Antibody Fv design against bacterial ribosomal protein uL22

The target is uL22, a protein of the large subunit of the bacterial ribosome.

Target sequence: MQATAKQTDIKMTPRKLRRVINEVRGKAAADAMRMLKFMPYFAARVVEHNLTAAIANAAQKFGGRAEELKITEIFADESVTLKRARPRAQGRMYKRFKRTSHLTIKLTKN

The binder is an antibody Fv with heavy (HC) and light (LC) variable domains.

Starting sequences: VH: EVQLVESGGGLVQPGGSLRLSCAASGYISKISFVHWVRQAPGKGLEWVGYNNEGWGEKNYNEKFKGRFTISSDKSKNTAYLQMNSLRAEDTAVYYCSRYDPKYGVDYWGQGTLVTVSS VL: DIQMTQSPSSLSASVGDRVTITCRASQATYGWFAWYQQKPGKAPKLLIYSTSYLATGVPSRFSGSGSGTDFTLTISSLQPEDFATYYCQEFDDDTSTFGQGTKVEIK

This is the structural model for those sequences.
């Protein structure tokens, strides 16, 4: 029994997300939530939010509870780079690339 | 049980340097944060900076950049605060603290006094 | 950097009183927010982390709330051991800032 949550177009690089992801991969969802709440990083807030959504999806789909669920897949992908136009030298536009991410979490009940 | 002990405080003249140590005993998870916090006599808490030992990241209060350096030696379970170009306003008790996300607890040392005076 | 304005700077209260301490950030925070208790001659002690979660061993009369720029610490029924100075702290990815402190004194 599996449940998934995905968040797209996160204004954060995949590298920053992966630091948090790597610490919670394979953990019980309840343990991961406790660890995330004590991490003073914005990336931890992002992963926490998506994990909350995945737990809610599991509860709706098959009645899963956070204590019964394991994070079996969690990964970040690079998404479409956000481009911003920036004036420079009086009316000259200068593009600036900004990397964004997709975050996917899969929970499994055995 | 985790205990933190700061050391290396003392009297130093303006312009001098001092290195503080924060030795930990007991188990701390690989993902923990070492913060340095200071408190001038009769004043509030002031954040100096942190070192995330698991990720090798560190940052400083902008007020201290260029003068203070945080480091650690994992083999000795010890964090360091190197303070250079000390001024009278750097006189304070310096604390180290470690947050352990795995157990949801913080640990603080007893503090070490640094006095900068001629 | 974020500026933290803590209020009041001091207050007098009696045992059993409900006490509320506030912190205002100069800009919205999306990071980690905490409250500490400090007694004279002692290191600070974590009370609340991540806005509203009690640290291990902290009595349930302590609670935290807030979002964006406004955060509160509440003591529902003040006890004799609660007379201390309280500090808020925010921590984002780059830096951290403490409030200036609130001294809670016996009336």
């Amino acid at each position: 029994m599996q449940a998934t949550a995905k968040q797209t177009d996160i204004k954060m690089t995949p590298r920053k997300l992966r630091r948090v992801i790597n610490e919670v991969r394979g953990k019980a969802a309840a343990d991961a939530m406790r660890m995330l709440k004590f991490m003073p990083y914005f990336a931890a807030r992002v992963v926490e939010h998506n994990l909350t959504a995945a737990i809610a999806n599991a509860a709706q789909k098959f009645g899963g509870r956070a204590e019964e669920l394991k994070i079996t897949e969690i990964f970040a992908d690079e998404s479409v780079t956000l481009k911003r136009a920036r004036p420079r030298a009086q009316g000259r536009m200068y593009k600036r690339f900004k990397r964004t991410s997709h975050l996917t979490i899969k929970l499994t009940k055995n | 049980e985790v205990q933190l002990v700061e050391s290396g405080g003392g009297l130093v003249q303006p312009g001098g340097s001092l290195r503080l140590s924060c030795a930990a005993s007991g188990y701390i998870s690989k993902i923990s944060f070492v913060h340095w916090v200071r408190q001038a006599p009769g004043k509030g808490l002031e954040w100096v900076g942190y070192n995330n030992e698991g990720w090798g990241e560190k940052n400083y209060n902008e007020k201290f950049k260029g003068r203070f350096t945080i480091s650690s030696d994992k083999s000795k379970n010890t964090a360091y605060l190197q303070m250079n170009s000390l001024r009278a306003e750097d006189t304070a008790v310096y604390y180290c603290s470690r947050y352990d996300p795995k157990y949801g607890v913080d640990y603080w040392g007893q503090g070490t006094l640094v006095t900068v005076s001629s | 950097d974020i500026q933290m304005t803590q209020s009041p700077s001091s207050l007098s209260a009696s045992v059993g009183d409900r006490v509320t301490i506030t912190c205002r950030a100069s800009q919205a925070t999306y990071g980690w927010f905490a409250w500490y208790q400090q007694k004279p001659g002692k290191a600070p002690k974590l009370l609340i982390y991540s806005t509203s979660y009690l640290a291990t061993g902290v009595p349930s009369r302590f609670s935290g709330s807030g979002s964006g720029t406004d955060f509160t610490l509440t003591i529902s029924s003040l006890q004799p051991e609660d007379f201390a100075t309280y500090y808020c702290q925010e921590f984002d990815d780059d830096t951290s800032t403490f409030g200036q402190g609130t001294k809670v004194e016996i009336k």

Numbering is sequential along each chain, rather than following an antibody scheme. Residues marked HC or LC belong to the binder, and all others to the target. Every structure and binding effect described here is computed; none is measured.

The site comprises the loop residues Met39, Pro40 and Tyr41 and the helical residues Lys16, Arg19, Val20, Glu23, Arg34, Met35, Lys37, Phe38, Phe42, Arg45 and Glu48. It combines hydrophobic side chains with charged, mostly basic ones. In the starting design, CDR-H1 and CDR-H2 cover Arg19, Val20, Glu23, Pro40 and Tyr41, while CDR-H3 meets Phe38 and Met39. The LC lies along Lys37, Phe38, Pro40 and Phe42.

1. With LC Asp92Tyr and LC Asp93Ser, both in CDR-L3, the variant seems in the model to bind more strongly than the starting design. LC Asp93 packs against Phe42 and hydrogen-bonds to its backbone, whereas the serine only grazes it. Neither residue at LC 92 makes a steady contact here. These contacts do not explain the gain, and both substitutions carry forward.

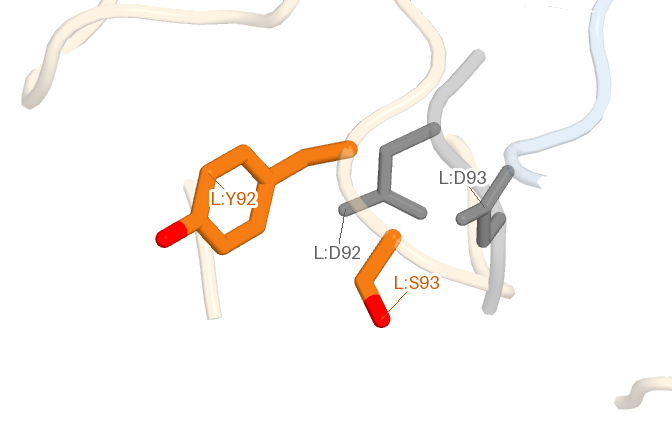
LC Asp92Tyr and LC Asp93Ser, with old side chains gray and new ones orange; target residues, blue in the close-ups, are too distant to appear here. Only one of the repeated predictions is pictured each time, with dashes for its possible hydrogen bonds; the description keeps to bonds found in a majority of the models.

2. LC Trp32Tyr, in CDR-L1, is predicted to be very unfavorable for binding. The tryptophan packs on Pro40 and hydrogen-bonds to the backbone of Lys37. Tyrosine has a smaller ring and holds its donor elsewhere, so it may be unable to do both jobs. The variant has no reliable pose in which to check this, and it is dropped.

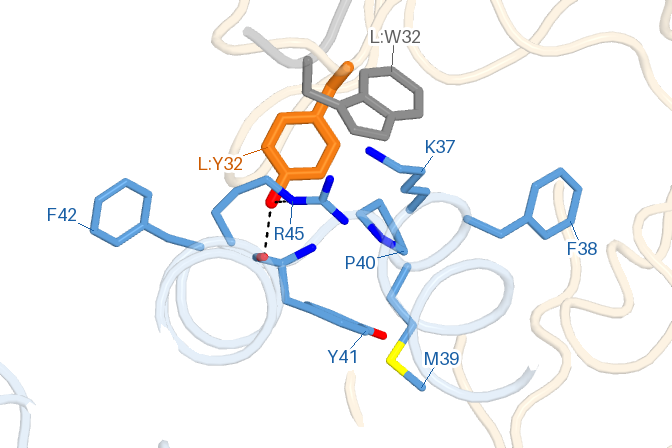
LC Trp32Tyr with target residues Lys37 through Phe42 and Arg45.

3. The predicted affinity conferred by HC Trp55Tyr, LC Tyr49Glu and LC Ser50Val falls far short of that of the best design so far. HC Trp55, in CDR-H2, rests on Arg19, Val20 and Tyr41, with a backbone hydrogen bond to Arg19. The framework residue LC Tyr49 covers Lys37 and Phe38, and LC Ser50 in CDR-L2 touches Lys37. Reduced aromatic surface could account for the loss, but the variant cannot be placed with confidence and no substitution is isolated.

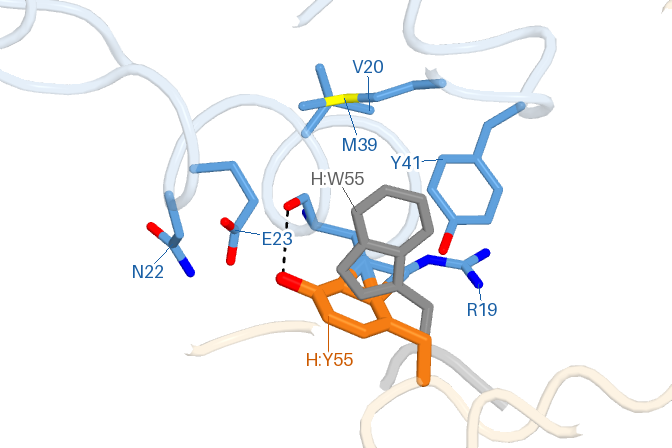
HC Trp55Tyr near target residues including Arg19, Val20, Glu23 and Tyr41.

4. For HC Trp55Phe, LC Ser50Trp and LC Tyr53Gln, the model expects binding to fall sharply. The ring over Arg19, Val20 and Tyr41 again shrinks. Of the CDR-L2 residues that pack on Lys37, one becomes much bulkier and the other loses its ring. Crowding or lost packing are both plausible, but the pose is too uncertain to distinguish them. The step 1 design stands.

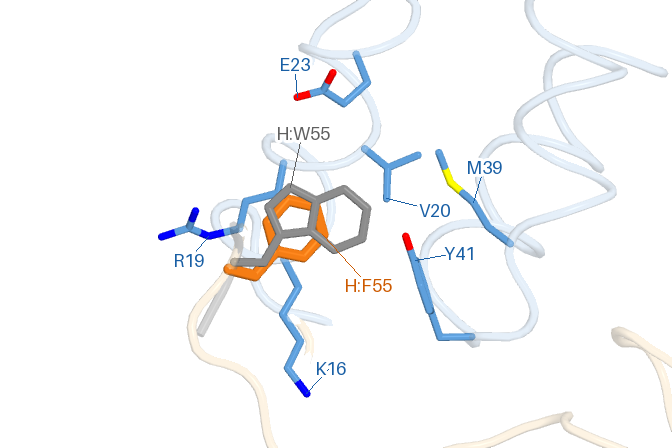
HC Trp55Phe laid onto the earlier pose, near target residues including Arg19, Val20 and Tyr41.

5. If the binder acquires HC Phe33Leu, HC Gly104Phe and LC Trp32Ser, the complex is predicted to be less stable. In CDR-H1, HC Leu33 keeps Tyr41 but gives up Pro40. LC Ser32 loses the tryptophan's hydrogen bond and Pro40 packing, and only brushes Lys37 and Arg45. In CDR-H3, HC Phe104 packs on Arg34, Met35 and Phe38, where glycine makes little contact. HC Ile31 and HC Tyr99 also gain contacts, while HC Trp55 loses its hydrogen bond. The losses around Pro40 may outweigh the additions, and the set is discarded.

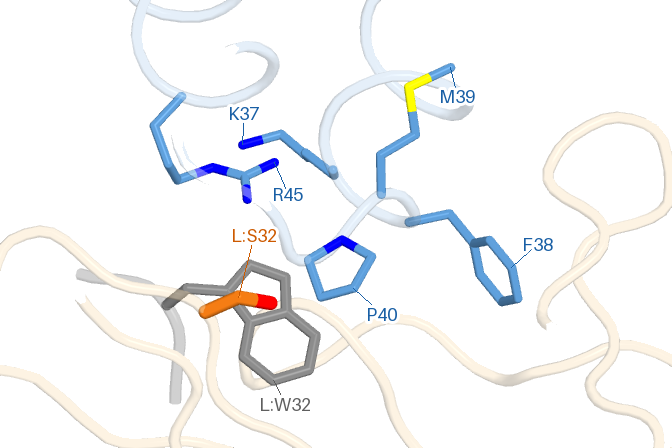
LC Trp32Ser with target residues Lys37 through Pro40 and Arg45.

6. The variant with HC Glu57Met, HC Pro101Ser and HC Gly104Ala appears, by prediction, to bind far less strongly than the best design so far. Methionine cannot replace the salt bridge from HC Glu57 in CDR-H2 to Lys16. Serine puts a polar, more flexible residue where the CDR-H3 proline packs on Phe38 and Met39, and alanine adds only a methyl group near Arg34 and Phe38. No dependable pose emerges, so the cause remains open.

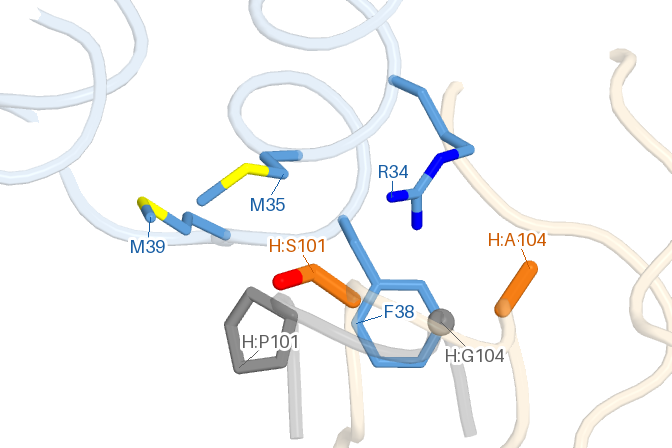
HC Pro101Ser and HC Gly104Ala laid onto the earlier pose, with target residues Arg34, Met35, Phe38 and Met39.

7. HC Asn52Val, in CDR-H2, is computed to be favorable for binding. The asparagine's hydrogen bond to Tyr41 disappears, and valine makes no steady contact. However, HC Trp55 now packs on Glu23, HC Glu57 on Tyr41 and HC Tyr99 on Pro40, although LC Tyr30 leaves Phe42. The benefit is probably indirect, with the neighboring residues settling better against the target. This becomes the best design so far.

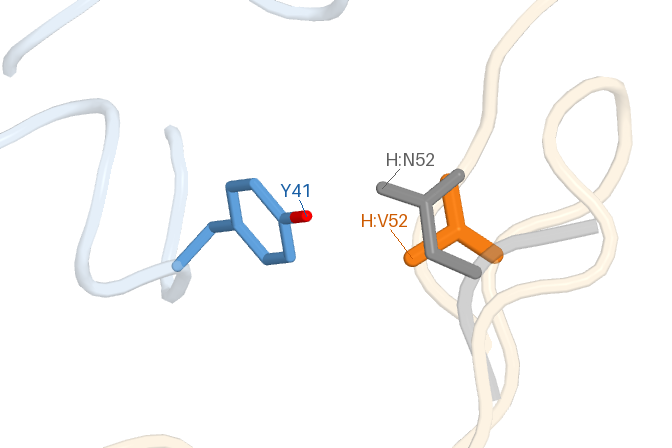
HC Asn52Val beside target Tyr41.

8. The modelled affinity with HC Phe33Trp, LC Tyr49Met and LC Ser93Val trails that of the best design so far by a wide margin. HC Trp33 reaches Met39, Pro40 and Tyr41, just as phenylalanine does. LC Met49 keeps Phe38 but loses Lys37, and LC Val93 has no steady contact. LC Ser50 gains a hydrogen bond to the Lys37 backbone, but HC Trp55 leaves Glu23, LC Phe91 leaves Tyr41 and LC Tyr92 leaves Phe42. This thinner aromatic packing may explain the result.

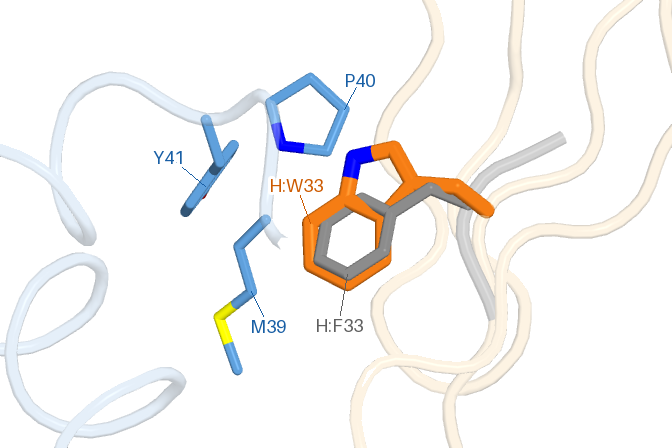
HC Phe33Trp against target residues Met39, Pro40 and Tyr41.

9. For LC Trp32Tyr with LC Phe91Gln, the model expects a steep drop in binding. LC Tyr32 packs on Arg45, abandoning Pro40 and the Lys37 hydrogen bond. In CDR-L3, LC Gln91 keeps Pro40 but loses the phenylalanine's contact with Tyr41. HC Trp55 also parts from Val20 and Glu23, and HC Tyr99 from Pro40, which suggests loosening across both chains.

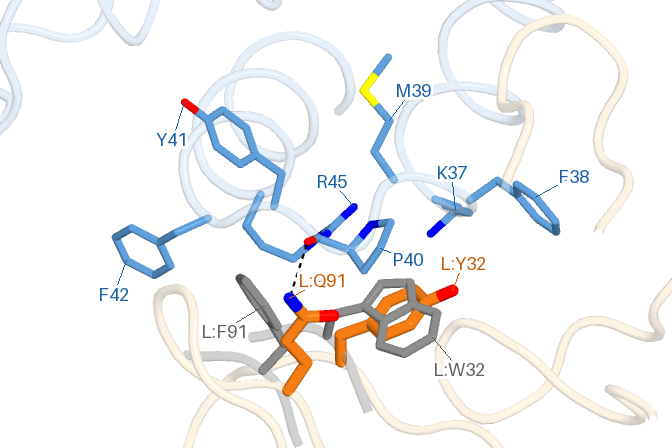
LC Trp32Tyr and LC Phe91Gln with target residues Lys37 through Phe42 and Arg45.

10. Assuming the step 7 design acquires LC Trp32Tyr alone, the complex is expected to be less stable. The tyrosine packs on Phe38 and Pro40 but makes no hydrogen bond to the Lys37 backbone. With the substitution isolated, the inference is that aromatic packing alone cannot replace an indole that also donates this bond. The tryptophan stays.

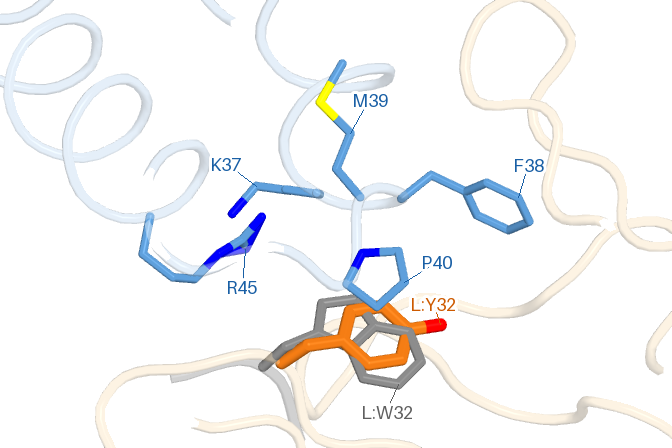
LC Trp32Tyr with target residues Lys37 through Pro40 and Arg45.

11. With HC Ile31Trp and HC Tyr103Trp, predicted binding looks much weaker than for the best design so far. In CDR-H1, HC Trp31 packs on Glu23 as isoleucine does, and neither residue at HC 103 in CDR-H3 holds a steady contact. Meanwhile, HC Trp55 loses Glu23 and Tyr41, and HC Glu57 loses Tyr41. The added bulk finds no new partner and may displace CDR-H2.

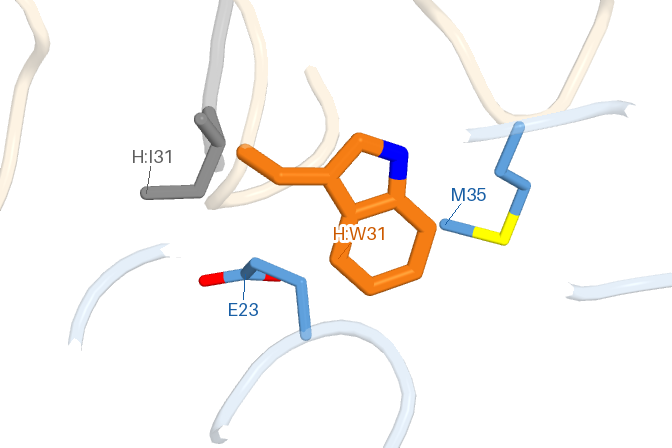
HC Ile31Trp with target residues Glu23 and Met35.

12. Together, HC Glu53Pro, LC Trp32Tyr and LC Phe91Gln are predicted to be unfavorable for binding. As in step 9, LC Tyr32 shifts to Arg45 and LC Gln91 loses Tyr41. HC Trp55 again leaves Val20 and Glu23, and LC Tyr92 leaves Phe42. The penalty is milder than in step 9, so the CDR-H2 proline may help indirectly, but neither residue at HC 53 steadily touches the target. The step 7 design is retained.

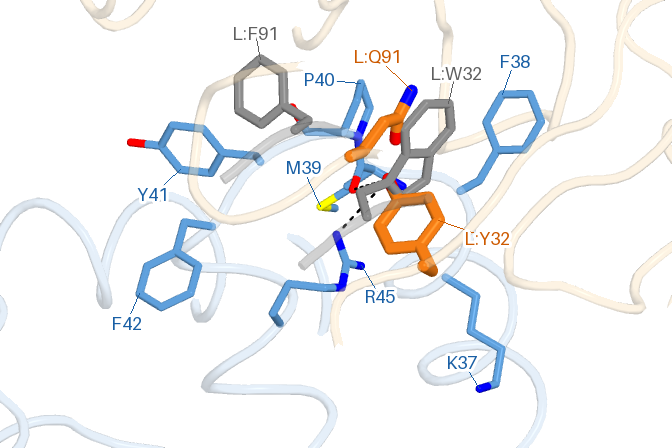
LC Trp32Tyr and LC Phe91Gln beside target residues Lys37 through Phe42 and Arg45.

13. The computed affinity conferred by HC Tyr99Leu, HC Gly104Leu and LC Ala55His exceeds that of the best design so far. In CDR-H3, HC Leu99 preserves the packing on Phe38 and Pro40, and HC Leu104 packs on Arg34 and Phe38, where glycine barely reaches Phe38. LC His55 in CDR-L2 meets Phe38, which alanine does not steadily contact. HC Pro101 gives up Phe38 and HC Trp55 gives up Glu23. Fuller enclosure of the Phe38 ring is a likely reason for the gain, though the individual contributions are unresolved. All three carry forward.

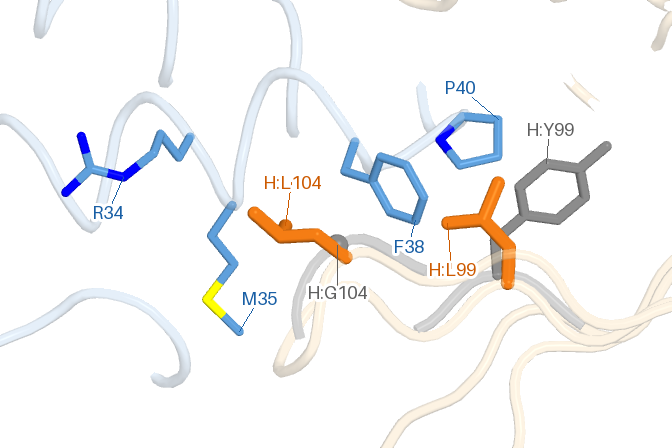
HC Tyr99Leu and HC Gly104Leu with target residues Arg34, Met35, Phe38 and Pro40.

14. For LC Trp32Tyr and LC Phe91Gln on this background, the model expects binding to fall greatly. LC Tyr32 trades Lys37, Met39 and Pro40 for Arg45. LC Gln91 merely skims Pro40 and Arg45, where phenylalanine packs on Pro40 and Tyr41. The salt bridge from LC Asp94 to Lys16 also breaks. The new packing around Phe38 apparently cannot compensate.

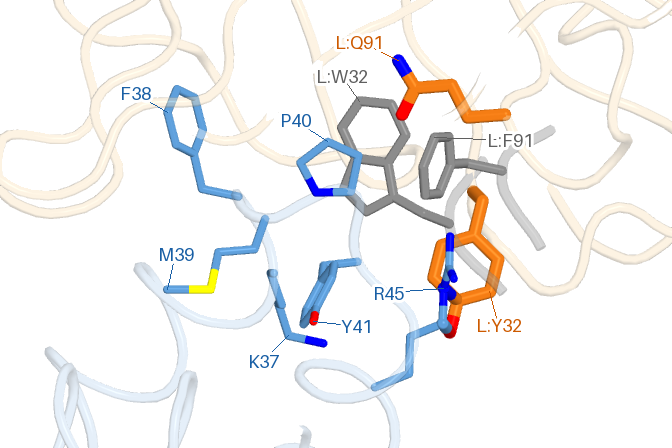
LC Trp32Tyr and LC Phe91Gln with target residues Lys37 through Tyr41 and Arg45.

15. Should the binder acquire HC Ile31Val, HC Leu99Val and LC Asp94Lys, the modelled complex is far less stable. The shorter valines lose Glu23 at HC 31, and Phe38 and Pro40 at HC 99. In CDR-L3, LC Asp94 forms a salt bridge with Lys16, packs on Tyr41 and hydrogen-bonds to the Phe42 backbone; lysine only grazes Lys37. The pose shifts, and HC Phe33, HC Glu57 and LC Trp32 lose contacts too. Charge repulsion and shortened reach may both contribute.

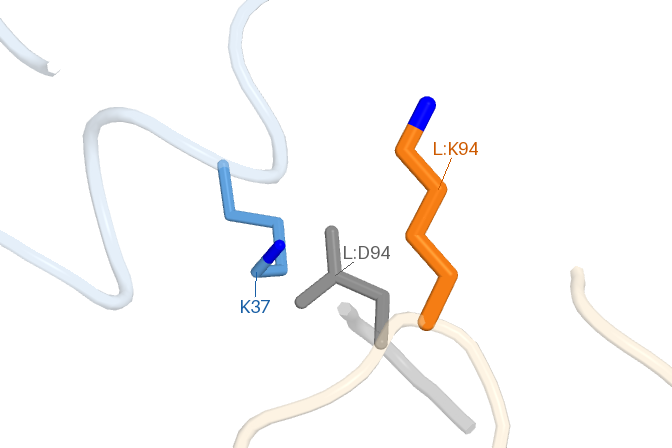
LC Asp94Lys near target Lys37, with the old binder laid onto the new pose.

16. The variant with HC Phe33Val, HC Pro101Leu and HC Asp106Arg is predicted to bind less strongly than the best design so far. HC Val33 keeps Tyr41 but loses Met39 and Pro40. HC Leu101 exchanges Met35 for Phe38 while keeping Met39, and HC Leu104 picks up Met35. Either residue at HC 106 in CDR-H3 only brushes Phe38. HC Trp55 loses Val20 and Tyr41, and HC Glu57 loses Tyr41, so weaker coverage of the target loop is a plausible cause.

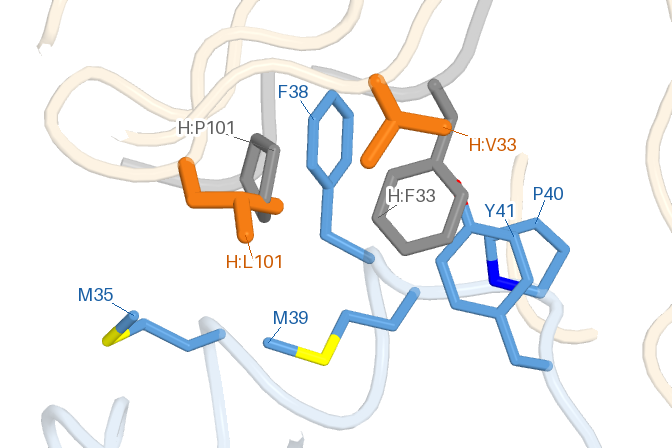
HC Phe33Val and HC Pro101Leu with target residues Met35 and Phe38 through Tyr41.

The best design overall comes from step 13. It carries HC Asn52Val, HC Tyr99Leu, HC Gly104Leu, LC Ala55His, LC Asp92Tyr and LC Asp93Ser. Its modelled interface is confident, and its predicted binding is far better than that of the starting design.

Final sequences: VH: EVQLVESGGGLVQPGGSLRLSCAASGYISKISFVHWVRQAPGKGLEWVGYNVEGWGEKNYNEKFKGRFTISSDKSKNTAYLQMNSLRAEDTAVYYCSRLDPKYLVDYWGQGTLVTVSS VL: DIQMTQSPSSLSASVGDRVTITCRASQATYGWFAWYQQKPGKAPKLLIYSTSYLHTGVPSRFSGSGSGTDFTLTISSLQPEDFATYYCQEFYSDTSTFGQGTKVEIK

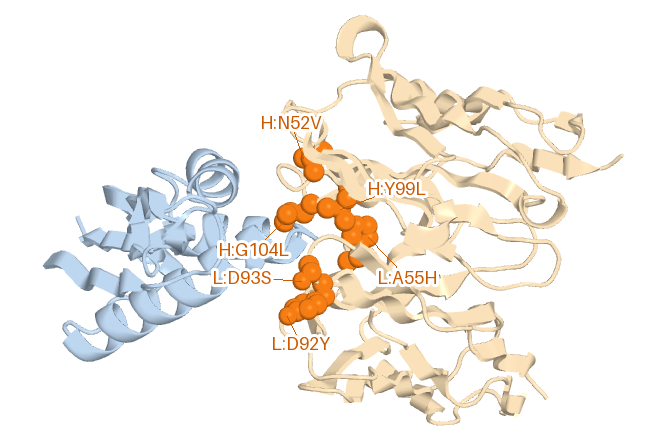
The whole final complex, with the target pale blue, the binder pale orange and side chains that differ from the start as orange spheres.

The predictions favor a largely hydrophobic enclosure of target residues Lys37 through Phe42. Around Phe38, they favor leucines at HC 99 and HC 104 together with LC His55, alongside LC Leu46 and LC Tyr49. Along the loop, they favor phenylalanine at HC 33 and LC 91, with HC Pro101 on Met35 and Met39 and LC Tyr92 on Phe42. The clearest single preference is tryptophan at LC 32, which combines loop packing with a hydrogen bond to the Lys37 backbone.

At the edge of the site, the favored design lays HC Trp55 over Arg19, Val20 and Tyr41 and keeps HC Ile31 on Glu23. Acidic side chains at HC 57 and LC 94 pair with Lys16, and HC Glu57 also with Arg19. Valine is preferred to asparagine at HC 52, despite the lost hydrogen bond.

The predictions argue against tyrosine at LC 32. With less certainty, since these substitutions come only in combinations, they also disfavor shrinking the aromatics at HC 33, HC 55, LC 49 and LC 91, shortening HC Leu99, removing the acidic partners of Lys16, and adding bulk that reaches no new target surface.